# Fitting a nanobody to a STAS/SEC14 domain

An arginine on a helix stands out in this site, a positive charge amid polar loops, a short strand and hydrophobic patches. It belongs to the target, a STAS/SEC14 domain-containing protein from an unclassified Oleiphilus. Nothing here is measured in a laboratory: structures and binding effects alike are computed predictions.

Target sequence: MSTFISSPSSSAEGGSRVETTNFVIDAKHDILTIDMLGTWNEGNTLDYVASYKRLVHRYFTREWACVINLKGMDMLLSESFQIETLKALNAWSYIKGMKAIAVVFSSNNRSHLLYQFEEIFKVKHPYATSVCLSEFEASQWLDSQGFKMKTLNSSPKLTSIAV

Starting nanobody: QVQLQESGGGLVQPGGSLRLSCAASGLTSSDYDLGWFRQAPGKEREFVAMINWSDGSPDYADSVKGRFTISRDNGKNTVYLQMDSLKPEDTAVYYCAALTFTRISPGTYDYYWSWGQGTQVTVSS

Computed backbone of the complex, before any changes:
């Protein structure tokens, strides 16, 4: 009996998941989940863009959404270059079917990071964005945008209780 | 309407100390951060330190860690910046800043910055 192995979402072999010291990117269903970690320089920003684009090309053929977790991030070192690079990545992502971005902060890094990333969040763009203060809030907002995160629970019992 | 009033700036020698204070009024949300940015002539405004008002968590720029301490007086909506071991590169206008979150809908926030008028800190030998 042959074993069927055709999972593009395997995280162990460089399939749908890329893991480095500065980022984790995972393509699941129609959602790209990203953890940004530590202090970023020009080099790991370019590595992130390359890994991001590779996963999008291989995994997403229809509309998709992104969740960016910044709770483990410290800062950007080369703001001007990095901000322009990340803005270009978001524009590229929209052309490739991205419709929504949810961004998650922790209570103790949100001021610095929101300031550094403000141009990205405030620029006029055709996709939806949300600043979220928890992963649960991000999943609720993405659900409202048509993208259900299977690993995060909504509150279906509240729906069944509503008279 | 958020209003921020700074005080405590001045001229000090390298290695000296200053303490800035900022009184905040008009904060209608309980979800905000309060703290400090600075801007040297010809430079971009940069983050110095902020404190989350709900849990007291501070955050600092790497350039000031170990030298600056942010603290708060919950009873007065006042934030303080104790600046020790001052260096000439700390010379800047220091702005009190508030980051306020406003809930738009369940799980969705808007945010906005409010700024004080600034206080000059000069570190010169």
């Amino acid at each position: 009996m042959s074993t069927f192995i055709s999972s593009p979402s395997s995280s162990a072999e460089g399939g749908s998941r890329v893991e480095t010291t500065n980022f984790v990117i995972d393509a699941k269903h129609d959602i790209l989940t990203i953890d940004m970690l530590g202090t970023w320089n020009e080099g790991n920003t370019l590595d992130y863009v390359a890994s991001y684009k590779r996963l999008v090309h291989r995994y997403f053929t229809r509309e998709w959404a992104c969740v960016i977790n910044l709770k483990g991030m410290d800062m950007l070192l080369s703001e001007s270059f990095q901000i322009e690079t990340l803005k270009a990545l978001n524009a590229w992502s929209y052309i490739k079917g991205m419709k929504a971005i949810a961004v998650v902060f922790s209570s103790n890094n949100r001021s610095h990071l929101l300031y550094q990333f403000e141009e990205i969040f405030k620029v006029k763009h055709p996709y939806a964005t949300s600043v979220c203060l928890s992963e649960f809030e991000a999943s609720q907002w993405l659900d409202s945008q048509g993208f259900k995160m299977k690993t995060l629970n909504s509150s279906p019992k509240l729906t069944s209780i509503a008279v | 309407q958020v209003q921020l009033q700074e005080s405590g700036g001045g001229l000090v020698q390298p290695g000296g100390s200053l303490r800035l204070s900022c009184a905040a009024s008009g904060l209608t949300s309980s979800d905000y951060d309060l703290g400090w940015f600075r801007q040297a002539p010809g430079k971009e405004r940069e983050f110095v330190a902020m404190i989350n008002w709900s849990d007291g968590s501070p955050d600092y720029a790497d350039s000031v860690k170990g030298r600056f301490t942010i603290s708060r007086d919950n009873g007065k909506n006042t934030v303080y910046l104790q600046m020790d071991s001052l260096k000439p590169e700390d010379t800047a206008v220091y702005y009190c800043a508030a980051l306020t979150f406003t809930r738009i809908s369940p799980g969705t926030y808007d945010y906005y910055w409010s700024w004080g008028q600034g206080t000059q800190v000069t570190v010169s030998s």

Numbering runs sequentially along each chain, without an antibody scheme. The arginine is target R110, which forms salt bridges with binder D31 and D33 in CDR1. CDR2 meets target S107 and N108, CDR3 reaches toward target L114, V131 and L133, and the framework covers target H112 and Y115. Each round makes substitutions in the incumbent, the best design so far.

## Around the target's 107–111 segment

Problem 1. What follows from P58→L in CDR2 together with L99→H in CDR3?

Solution. Predicted affinity is essentially unchanged, and the starting design stays. Binder position 58 only grazes target N108 either way. Binder H99 keeps leucine's contact with target S111, adds a hydrogen bond to it and reaches target L114. The cost of burying a polar ring may offset these gains.

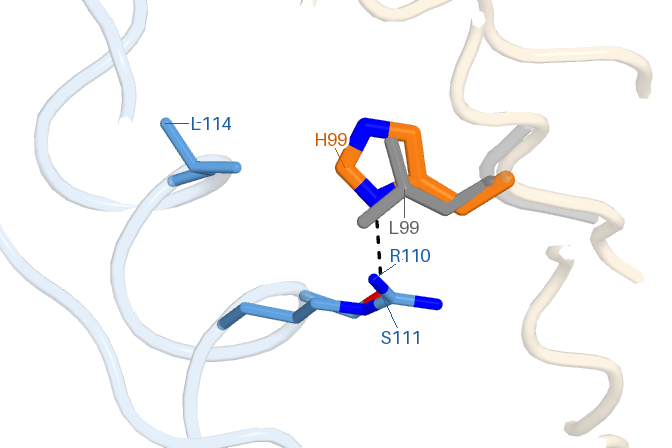
L99→H near target R110, S111 and L114, with the old side chain gray, the new one orange and target residues blue. In every panel, a dashed line is a polar contact in that particular model; the text counts only contacts that most of the models share.

Problem 2. How does the nanobody fare with Y32→D in CDR1 and L99→F in CDR3?

Solution. It is a far poorer predicted binder. Binder position 32 loses its faint touch on target R110, while the bulkier F99 meets target F105 and L114 as well as S111. The nanobody shifts, and binder D31 and D33 lose their salt bridges to target R110. Either substitution could be responsible.

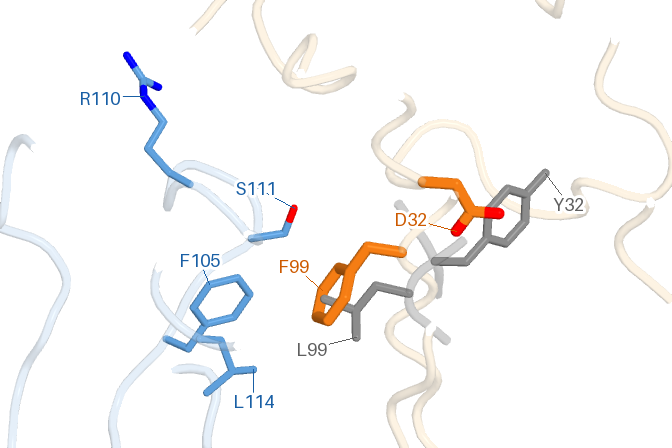
L99→F and Y32→D, with target F105, R110, S111 and L114.

Problem 3. What does S57→Q in CDR2 do?

Solution. Predicted affinity holds about level, so the incumbent stays. Serine rests against target N108, whereas the longer glutamine only brushes it, and binder N52 loses contact with target S107. These light contacts appear to contribute little.

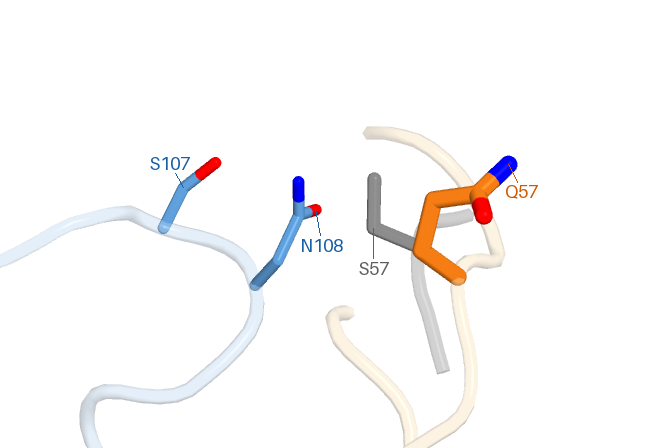
S57→Q beside target S107 and N108.

Problem 4. What happens with D55→T in CDR2 and G107→A in CDR3?

Solution. The design is predicted to bind about as tightly, and neither substitution is kept. Binder position 55 gives up its hydrogen bond to target S107. Binder G107 skims the target's strand and nearby helix, while alanine settles against target E137, Q140 and W141. The effects may cancel, or both may be small.

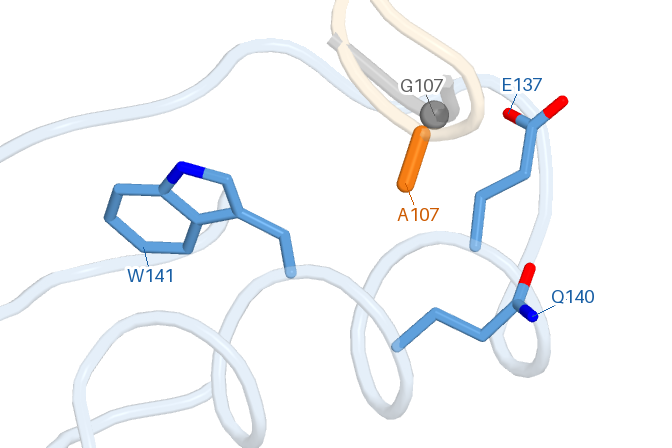
G107→A with target E137, Q140 and W141.

## CDR3 along the target's strand

Problem 5. What is the effect of Y109→L and Y111→E, both in CDR3?

Solution. Predicted affinity decreases sharply. In the incumbent, binder Y109 lies against target L133 and hydrogen-bonds to E137, while binder Y111 covers target L114, K122 and V131. The variant cannot be placed reliably, so its contacts are unknown. Removing both rings and bringing a charge to a largely hydrophobic patch plausibly hurts, but the effects cannot be separated.

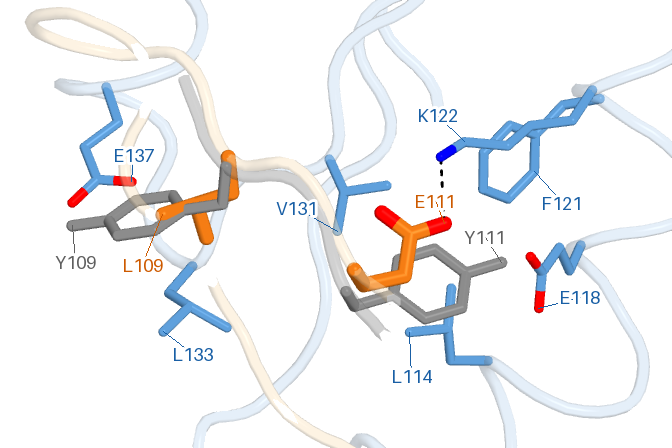
Y111→E and Y109→L, with target L114, K122, V131, L133 and E137.

Problem 6. What do F101→N and Y109→F in CDR3 bring?

Solution. The nanobody is predicted to bind much more weakly, again without a dependable binding geometry. Binder F101 originally lies against target R110, L114 and L133, a surface that a small polar asparagine probably suits poorly. Phenylalanine at binder position 109 lacks the hydroxyl for bonding to target E137. Either loss may matter.

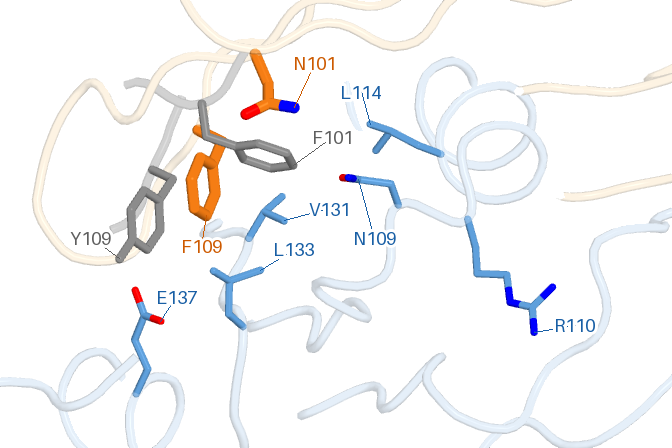
Y109→F and F101→N, with target R110, L114, L133 and E137.

Problem 7. What comes of T108→S in CDR3?

Solution. This is a better predicted binder, and it becomes the incumbent. Threonine makes only glancing contact with target S130 and W141. Serine hydrogen-bonds to the first and nestles against the second. Dropping a methyl group probably lets the hydroxyl approach the strand more closely.

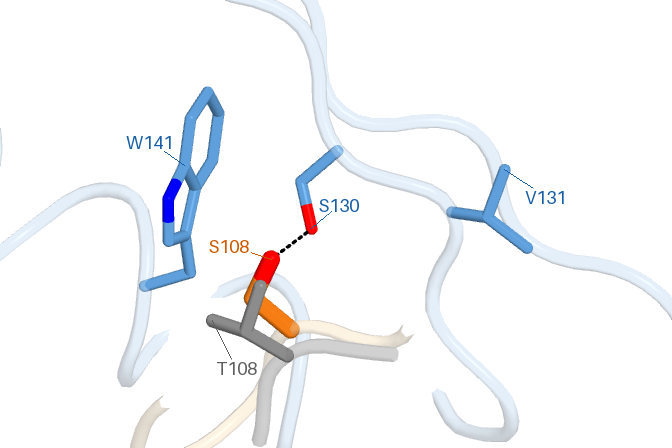
T108→S beside target S130, V131 and W141.

## The polar rim and the hydrophobic patch

Problem 8. With binder S108 in place, what does D55→Q in CDR2 change?

Solution. Predicted affinity scarcely moves, and aspartate stays. Glutamine preserves the hydrogen bond to target S107, so a negative charge seems unnecessary here. Binder S57 and D59 lose contact with target N108 and H112, respectively, at no evident cost.

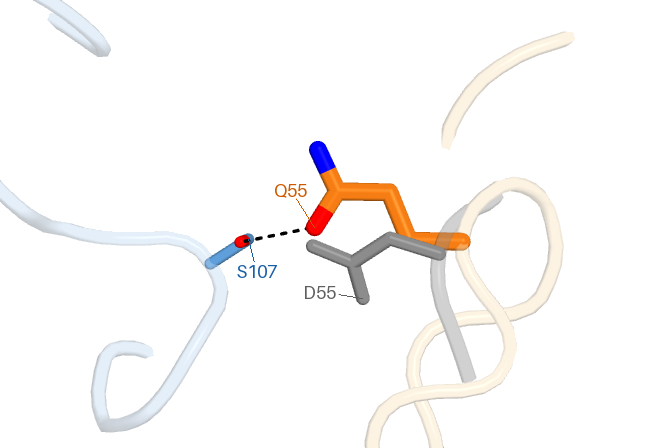
D55→Q next to target S107.

Problem 9. How does Y111→F in CDR3 compare?

Solution. It is an equally good predicted binder, or nearly so, and is not adopted. Like tyrosine, phenylalanine covers target L114 and V131. It also meets target E118, F121 and K122, with a backbone hydrogen bond to the lysine, while binder W113 loses its hydrogen bond to target E118. The hydroxyl appears dispensable.

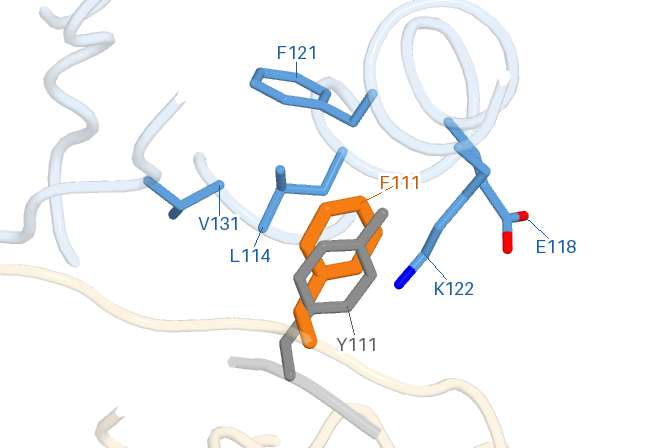
Y111→F among target L114, E118, F121, K122 and V131.

Problem 10. What results from F101→L and P106→I in CDR3?

Solution. Predicted affinity increases, and both substitutions join S108 in the incumbent. Binder L101 keeps hydrophobic contact with target R110 and L133 but no longer reaches L114. Binder I106 leans on target Q140, as proline does. Elsewhere, binder Y109 gains contact with target V131, binder D59 leaves target H112, and binder E44 nears the like-charged target E79. CDR3 may sit better along the strand, but neither substitution can take the credit alone.

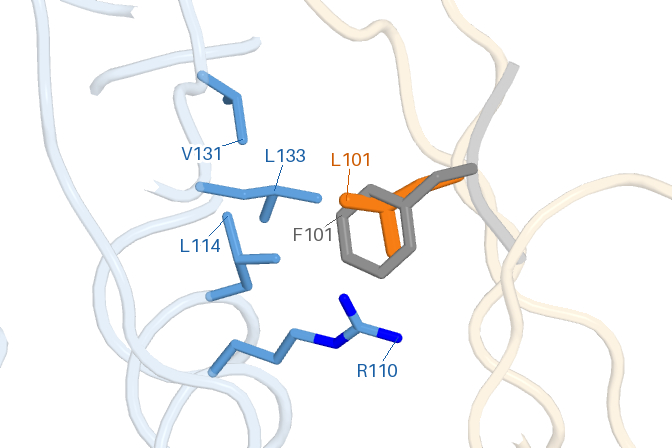
F101→L with target R110, L114, V131 and L133.

## CDR1 and the arginine

Problem 11. What does Y32→G in CDR1 do to this incumbent?

Solution. Predicted affinity is lower, and tyrosine stays. Both residues make only marginal contact with target R110. Binder S57 leaves target N108, while binder R45 and D59 gain contacts with target Y115 and H112, respectively. The contacts do not explain the decline, though glycine may loosen the loop carrying the two aspartates.

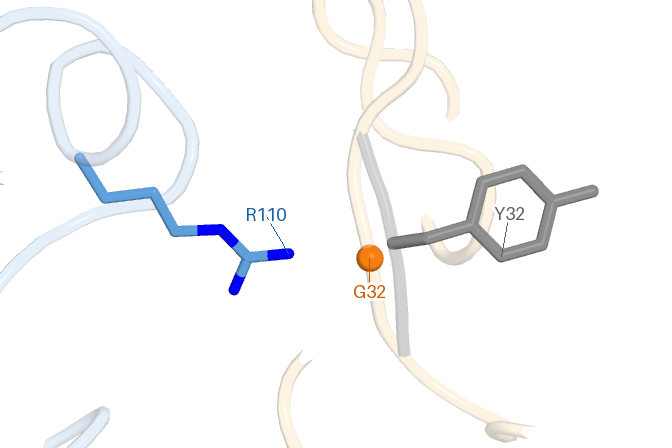
Y32→G near target R110.

Problem 12. How does D33→Y in CDR1 turn out?

Solution. The variant is a much poorer predicted binder. Aspartate provides a salt bridge to target R110 and a hydrogen bond to target S111. Tyrosine instead lies against target F105, S107 and S111 and bonds to the S107 backbone. Binder D31 loses its salt bridge too, suggesting that the added surface cannot replace charge pairing.

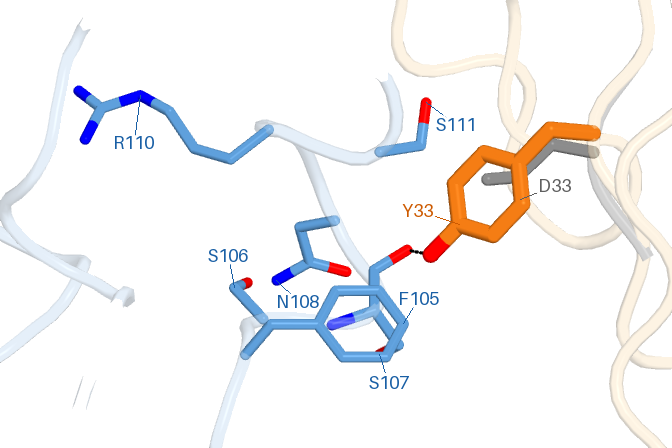
D33→Y with target F105, S107, R110 and S111.

Problem 13. What about D31→W, also in CDR1?

Solution. It is predicted to bind more weakly and is set aside. The salt bridge from this position to target R110 disappears, and tryptophan finds no lasting partner. Binder D33 also loses its bridge, and binder N52 and D55 disengage from target S107. Binder D59 now pairs with the arginine, apparently without making up the loss.

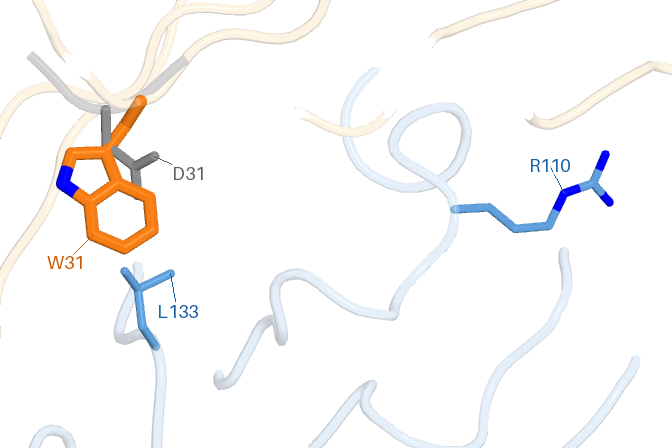
D31→W near target R110 and L133.

## The margins of CDR2 and CDR3

Problem 14. What is the effect of I106→L in CDR3?

Solution. Predicted affinity is much the same, so isoleucine remains. Both isomers rest against target Q140, suggesting that the branching matters little. Binder E44 is no longer close to target E79, with no clear benefit.

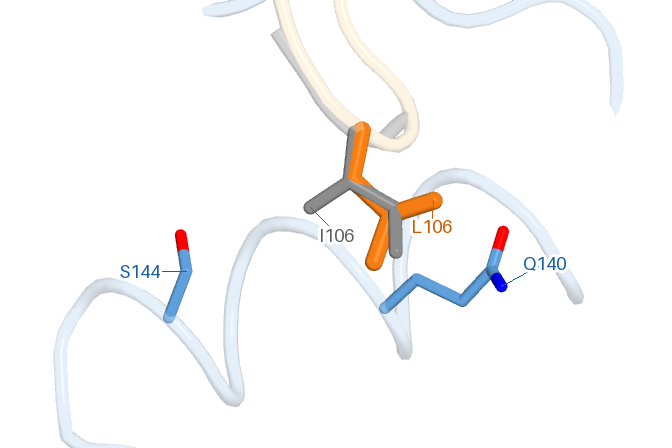
I106→L beside target Q140 and S144.

Problem 15. What follows from P58→G in CDR2?

Solution. The design is predicted to bind about as well, and proline stays. Either residue merely brushes target N108. Binder D59 loses contact with that asparagine, and binder E44 moves away from target E79. Proline's rigidity seems unimportant here.

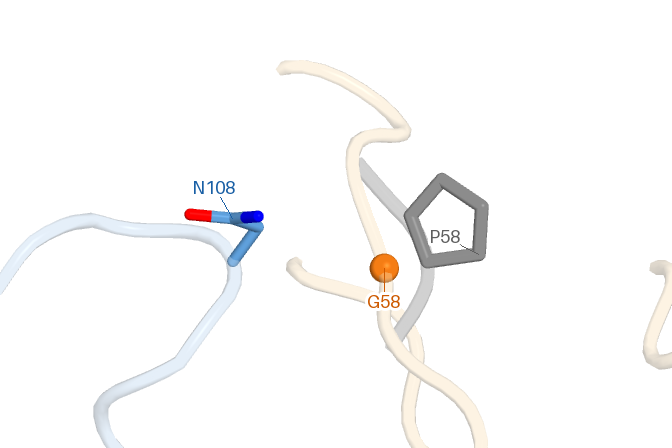
P58→G next to target N108.

Problem 16. How does G107→S in CDR3 fare?

Solution. Predicted affinity decreases, and the incumbent stands. Binder G107 now makes a backbone hydrogen bond to target S130. Serine loses it and touches target E137 instead, while binder I106 leaves target Q140. A side chain may disturb this turn. Alanine's neutral showing in round 4 comes with a second substitution and an earlier CDR3, before this bond appears.

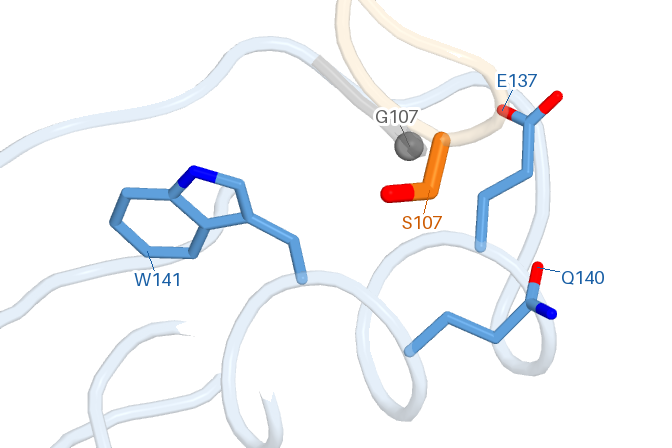
G107→S with target E137, Q140 and W141.

## What this target wants

The best design is the one from round 10, carrying F101→L, P106→I and T108→S. Its predicted affinity is far higher than the starting nanobody's, and its interface is modelled with confidence.

Final nanobody: QVQLQESGGGLVQPGGSLRLSCAASGLTSSDYDLGWFRQAPGKEREFVAMINWSDGSPDYADSVKGRFTISRDNGKNTVYLQMDSLKPEDTAVYYCAALTLTRISIGSYDYYWSWGQGTQVTVSS

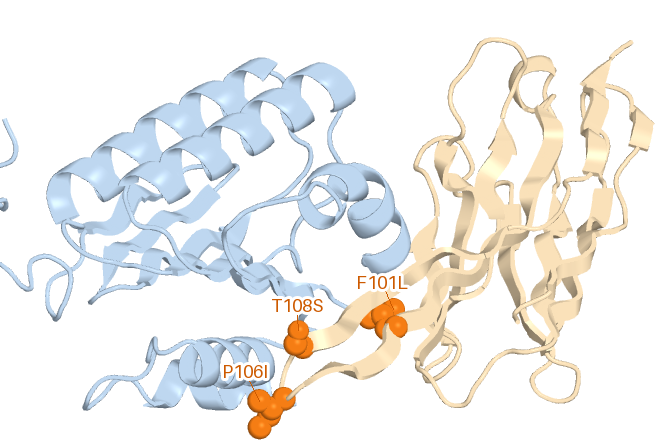
The whole final complex, with the target pale blue, the binder pale orange and side chains differing from the start as orange spheres.

The predictions favor aspartates at binder positions 31 and 33 facing target R110, with tyrosine retained between them. Large aromatics in place of either aspartate, or glycine at 32, are best avoided.

In CDR3, they favor leucine at 101 against target R110 and L133, paired with isoleucine or leucine at 106. Glycine at 107 and serine at 108 supply hydrogen bonds to target S130. Binder Y109 spans target V131, L133 and E137, and either tyrosine or phenylalanine at 111 covers target L114 and V131. Serine at 107 is disfavored. So are the pairs D32/F99, L109/E111 and N101/F109, although the individual blame is unresolved.

Binder positions 55, 57 and 58 tolerate the substitutions tried, with no predicted gain. The modelled interface seems to depend mainly on charge pairing at the arginine and a close fit of CDR3 along the strand.